# A minibinder against a bacterial nucleotidyl transferase domain

The starting design is a helical minibinder of 68 residues, aimed at a bacterial protein containing a polymerase nucleotidyl transferase domain.

Target: MRLEDVRRILAENKAELKAQGVKSLAVFGSVARGDSGPGSDVDLIGEFERPFGLFRFVEVKQYLGRILGCPVDLVTEDSLHPALRDTILSEAVRAASGLAFPHRRYPGGN

Starting binder: SEILEKAIRALAYQLSQIDDLEEFERRFVRGVRLLRAMGASREEIERFEDLAFYVYHDLLRRRRLRKQ

Binder helices 2 and 3 sit against a target helix bearing Leu54, Phe55, Phe57 and Val58. Near the binder's C-terminus, Arg64 and Lys67 reach an acidic patch formed by the target's Asp41, Asp43 and Asp73.

All structures and binding changes here are computational predictions, not observations. Each mutant carries swaps in the binder and is compared with the parent, the best design up to that point.

## Around the target's hydrophobic helix

The first mutant is Tyr56 to Leu. The tyrosine lies against the target's Leu54, Phe57 and Val58. The modelled interface deteriorates sharply, and the swap is dropped. No reliable pose emerges, perhaps because leucine cannot cover what the broad ring does.

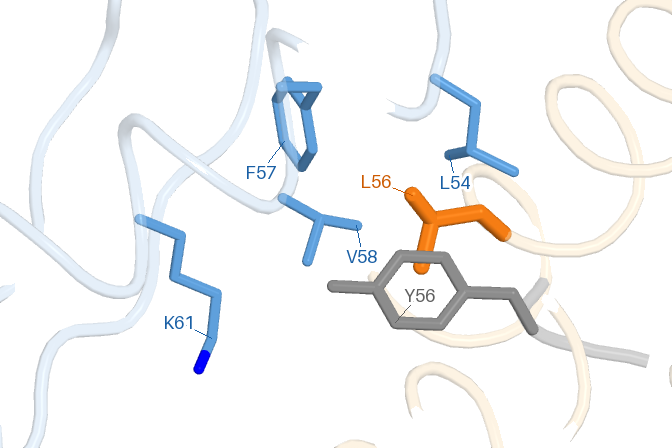
Tyr56 to Leu beside target Leu54, Phe57, Val58 and Lys61, with the old side chain gray, the new one orange and the target blue. Only one of the repeated predictions is pictured each time, with dashes for its possible hydrogen bonds; only those that persist from model to model count as bonds in the text.

Next come Val29 to Thr and His57 to Asn. The valine touches target Phe55, while the histidine has no consistent partner. The pair is predicted to stabilize the complex and becomes the parent. Thr29 stays on Phe55 and Asn57 meets target Ser79. Binder Phe53 gains target Gly53 and Phe57, and binder Arg61 hydrogen-bonds to the target's Asp78 backbone, though some other packing is lost. Helix 3 may seat better, but neither swap can be credited alone.

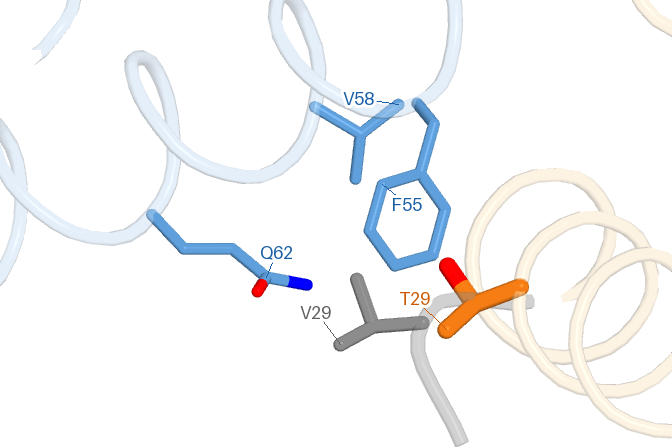
Val29 to Thr with target Phe55, Val58 and Gln62.

## Along helix 3

Asn57 to His is combined with Leu65 to Phe. The asparagine rests on target Ser79, the leucine on target His81 and Leu84. This mutant is predicted to destabilize the complex severely and is discarded. His57 only grazes Ser79, Phe65 loses Leu84, and binder Phe53 leaves its target partners. Either bulkier residue could be displacing the helix.

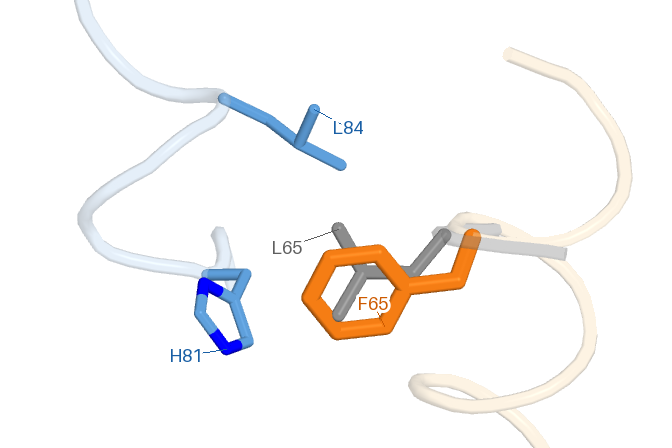
Leu65 to Phe with target His81 and Leu84.

Leu60 to Met changes a residue that just brushes target Leu74. The modelled interface deteriorates, so leucine stays. Methionine skims target Lys61, Asp73 and Leu74, apparently finding no firm seat in this parent, and some contacts gained by binder Phe53 and Arg61 disappear.

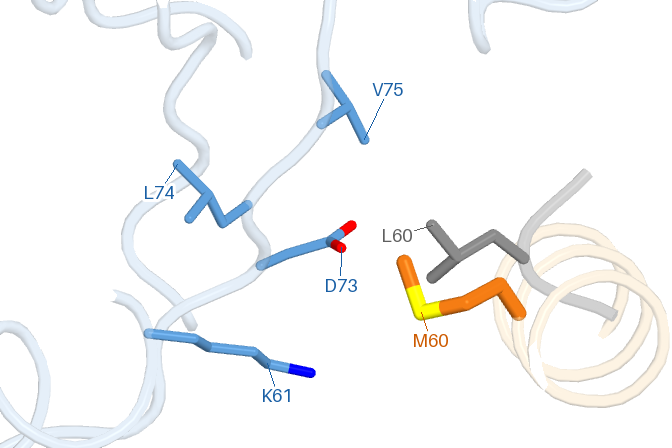
Leu60 to Met with target Lys61, Asp73, Leu74 and Val75.

One mutant combines Leu21 to Phe, Arg36 to Lys, Phe53 to Leu and Lys67 to Arg. On the target, Leu21 and Arg36 lightly touch Lys61 and Phe55 respectively, Phe53 covers Gly53, Leu54 and Phe57, and Lys67 pairs with the three aspartates. The set is predicted to be strongly destabilizing, and none is kept. Without a dependable pose, the loss of the Phe53 ring is only one suspect.

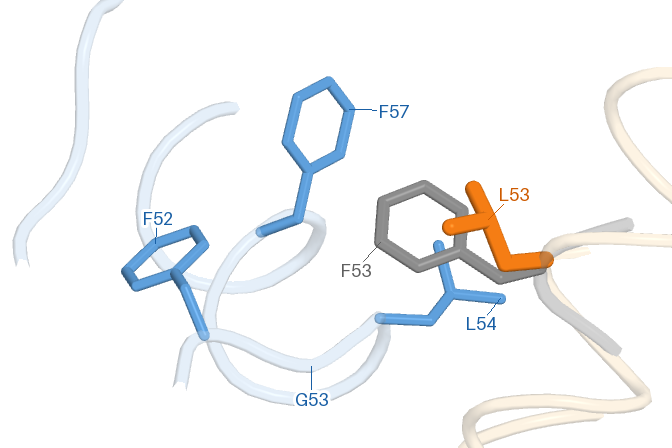
Phe53 to Leu, overlaid on the parent's pose, with target Phe52, Gly53, Leu54 and Phe57.

Leu65 to Thr alters the residue resting on target His81 and Leu84. The modelled interface deteriorates greatly, and the parent stands. Threonine makes no lasting contact, and binder Phe53 and Arg61 lose contacts too. A polar, β-branched residue may suit this helical position poorly.

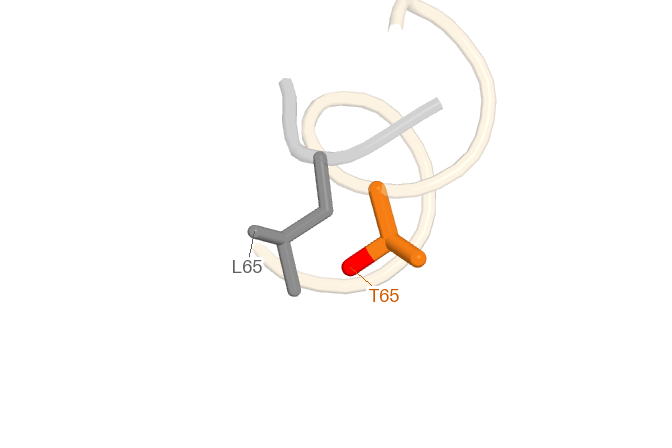
Leu65 to Thr, with the old binder laid onto the new pose and no target residues drawn.

Arg64 to Lys replaces a side chain that forms salt bridges with target Asp43 and Asp73 and lies against target Phe28, Leu84 and Ile88. The swap is predicted to destabilize the complex and is not retained. Lysine keeps both salt bridges but loses Leu84 and Ile88, suggesting that charge alone does not satisfy this site.

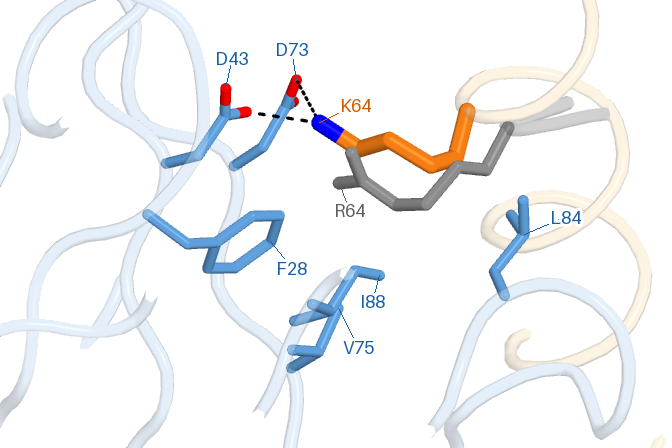
Arg64 to Lys with target Phe28, Asp43, Asp73, Leu84 and Ile88.

## The target's Phe55 and Phe28 surfaces

Arg33 to Tyr changes a residue with no regular target contact in this parent. Here the modelled interface improves, and the mutant becomes the parent. The tyrosine settles against target Phe55, probably burying more of that exposed ring.

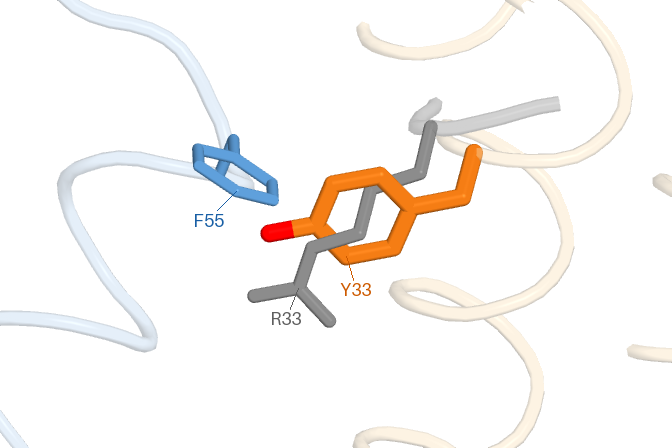
Arg33 to Tyr with target Phe55.

Phe28 to Arg, Tyr33 to Lys, Phe53 to Arg and Arg61 to Ala are made together. The three aromatics cover the target's stretch from Phe52 to Phe57, while Arg61 lies along target Ser79, Leu80 and His81. A large destabilization is predicted, and the set is rejected. No trustworthy pose results. Three positive charges facing a hydrophobic surface are a plausible cause, though no swap is isolated.

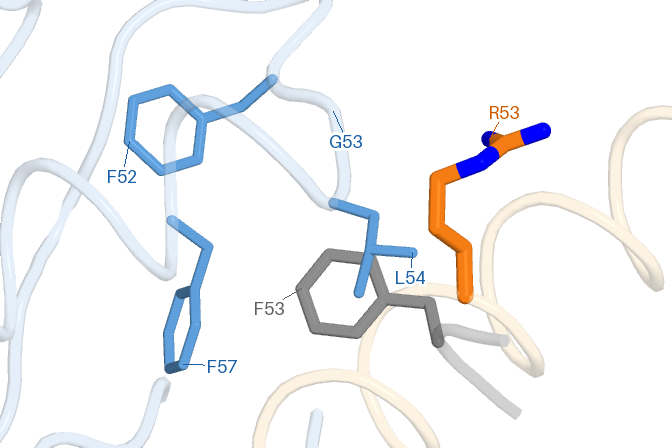
Phe53 to Arg with target Phe52, Gly53, Leu54 and Phe57.

Arg64 to Leu removes the side chain pairing with target Asp43 and Asp73 and touching target Phe28 and Leu84. It is predicted to stabilize the complex and is carried forward. Leucine nestles against target Phe28 and Val75, binder Leu60 also reaches Val75, and binder Glu22 pairs with target Lys61. Together with the lysine result, this suggests that nonpolar packing matters more here than salt bridges.

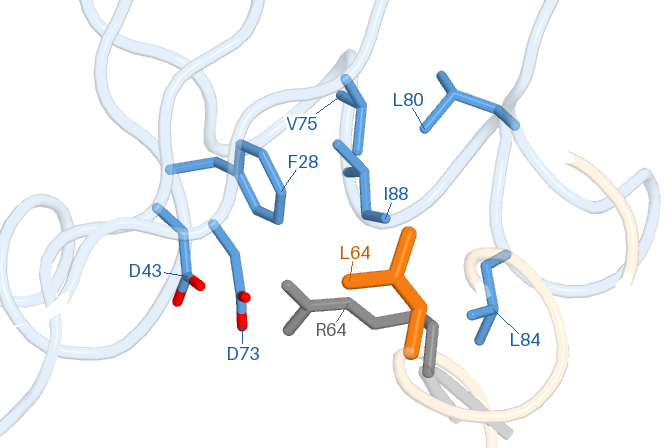
Arg64 to Leu with target Phe28, Asp43, Asp73, Val75 and Leu84.

## Backbone contacts at the target's Leu54 and Ser79

Another mutant carries Glu49 to Leu, Asn57 to His, Leu65 to Met and Lys67 to Gln. Glu49 hydrogen-bonds to the backbone of target Leu54 and Phe55. Asn57 grazes target Ser79, Leu65 touches target His81 and Leu84, and Lys67 engages the acidic patch. The modelled interface deteriorates drastically, leaving the parent in place. The pose is uncertain, but giving up both the hydrogen-bonding side chain at 49 and the charge at 67 could explain the result.

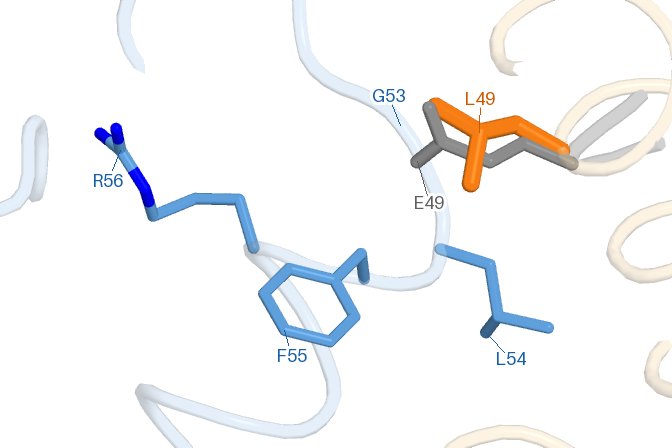
Glu49 to Leu, overlaid on the parent's pose, with target Gly53, Leu54, Phe55 and Arg56.

Tyr54 to Pro, Asp58 to Glu, Leu60 to Met and Arg61 to Asn follow as a group. The first two positions have no steady partners. Leu60 touches target Val75, and Arg61 bonds to the target backbone at Asp78 and Ser79. The modelled interface improves, and all four enter the parent. Pro54 and Glu58 remain out of contact, while Met60 spans target Asp73 and Val75. Asn61 bonds to the target's Ser79 and His81 backbone and lies against Leu80 and His81. Its short amide may fit this loop more closely, but credit cannot be assigned. Met60, unfavorable alone earlier, is at least tolerated in these surroundings.

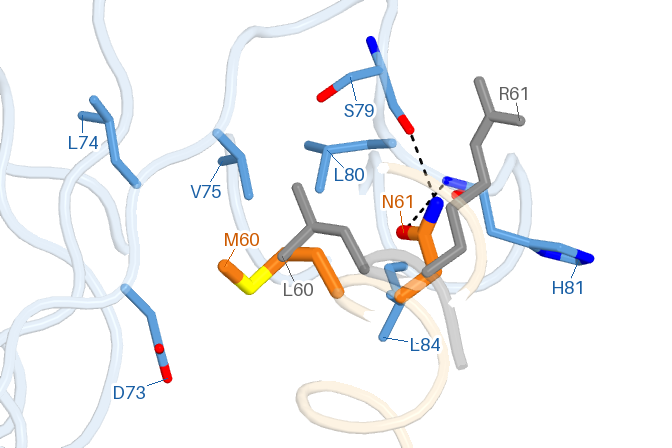
Arg61 to Asn and Leu60 to Met with target Asp73, Val75, Ser79, Leu80 and His81.

Phe24 to Ala is paired with Glu49 to Thr. Phe24 hardly reaches target Leu54, while Glu49 holds the backbone of target Leu54 and Phe55. The pair is predicted to destabilize the complex markedly and is set aside. Ala24 has no stable contact, and Thr49 touches Leu54 without the hydrogen bonds. Threonine is probably too short, though removing Phe24 may also loosen the binder's core.

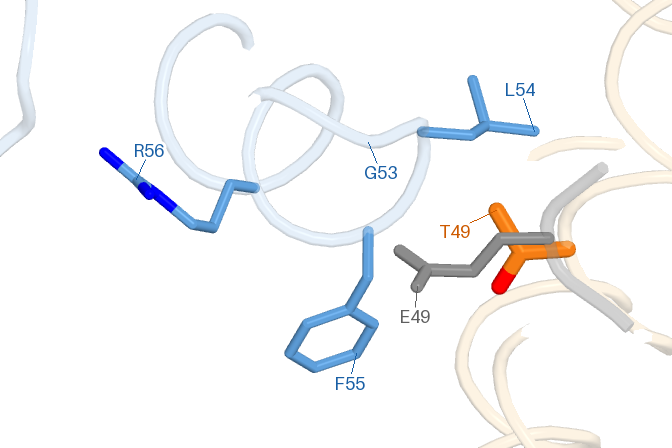
Glu49 to Thr with target Gly53, Leu54, Phe55 and Arg56.

Glu49 to Gln changes that same backbone-bonding residue on its own. Predicted stability is essentially unchanged, so glutamate remains. Glutamine preserves both hydrogen bonds, implying that reach and an acceptor oxygen count for more than charge.

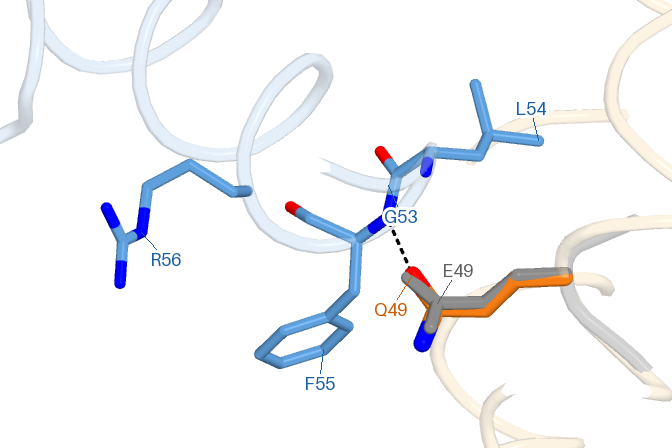
Glu49 to Gln with target Gly53, Leu54, Phe55 and Arg56.

## The rim of the interface

Leu21 to Pro affects a residue in glancing contact with target Asp73. The modelled interface holds about level, and the swap is not adopted. Proline has no steady partner, and there was probably little to lose at this edge.

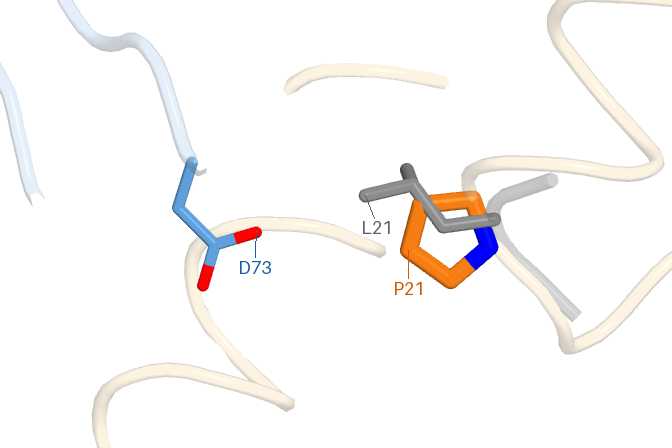
Leu21 to Pro with target Asp73.

Arg30 to Ala, Val32 to Leu, Glu49 to Gln and Leu65 to Ala share a mutant. Arg30 has no regular partner, Val32 touches target Phe55, Glu49 bonds to the target backbone, and Leu65 rests on target Leu84. Little change in stability is predicted, and the parent is kept. Leu32 and Gln49 preserve the old contacts, while Ala65 scarcely reaches Leu84. Given the threonine result, helix preference may matter at 65, or this parent may depend less on the position.

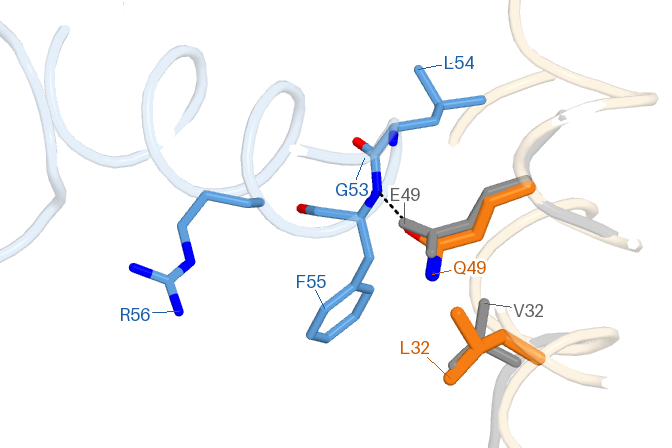
Glu49 to Gln and Val32 to Leu with target Gly53, Leu54, Phe55 and Arg56.

Asn57 to Phe replaces a residue lying against target Ser79. The modelled interface neither improves nor deteriorates appreciably, so asparagine stays. The new ring keeps Ser79 and adds the target's Phe57, but binder Phe53 loses its packing, which may cancel the gain.

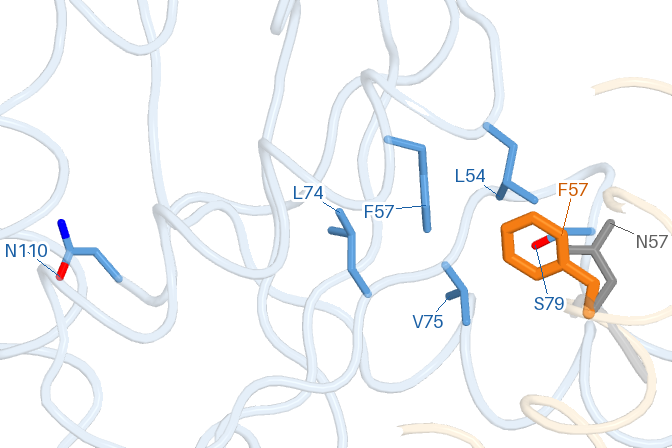
Asn57 to Phe with target Leu54, Phe57, Val75 and Ser79.

## The resulting design

The best design is the last parent, carrying Val29 to Thr, Arg33 to Tyr, Tyr54 to Pro, His57 to Asn, Asp58 to Glu, Leu60 to Met, Arg61 to Asn and Arg64 to Leu. Its modelled interface is confidently placed and greatly improved over the start.

Final binder: SEILEKAIRALAYQLSQIDDLEEFERRFTRGVYLLRAMGASREEIERFEDLAFPVYNELMNRRLLRKQ

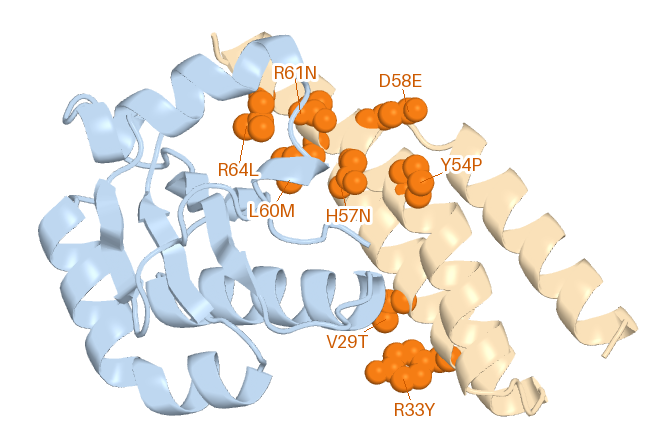
The final complex, with the target pale blue, the binder pale orange and side chains that differ from the start as orange spheres.

## What the target wants

The predictions favor aromatic cover for the target's Leu54, Phe55 and Phe57. Single swaps support tyrosine at binder positions 33 and 56, while evidence for binder Phe28 and Phe53 comes only from combined swaps. At binder position 49, Glu or Gln suits the backbone at the start of that target helix.

Farther along, the predictions favor leucine at binder position 64, against the target's Phe28 and its nonpolar neighbors. Binder Asn61 bonds to the target's Ser79 to His81 loop, and binder Lys67 pairs with the acidic patch, although neither is tested alone.

The binder swaps to avoid on these predictions are leucine at 56, lysine at 64 and threonine at 65. Less certainly, so are charged replacements for the aromatics and residues at 49 that give up the backbone hydrogen bonds.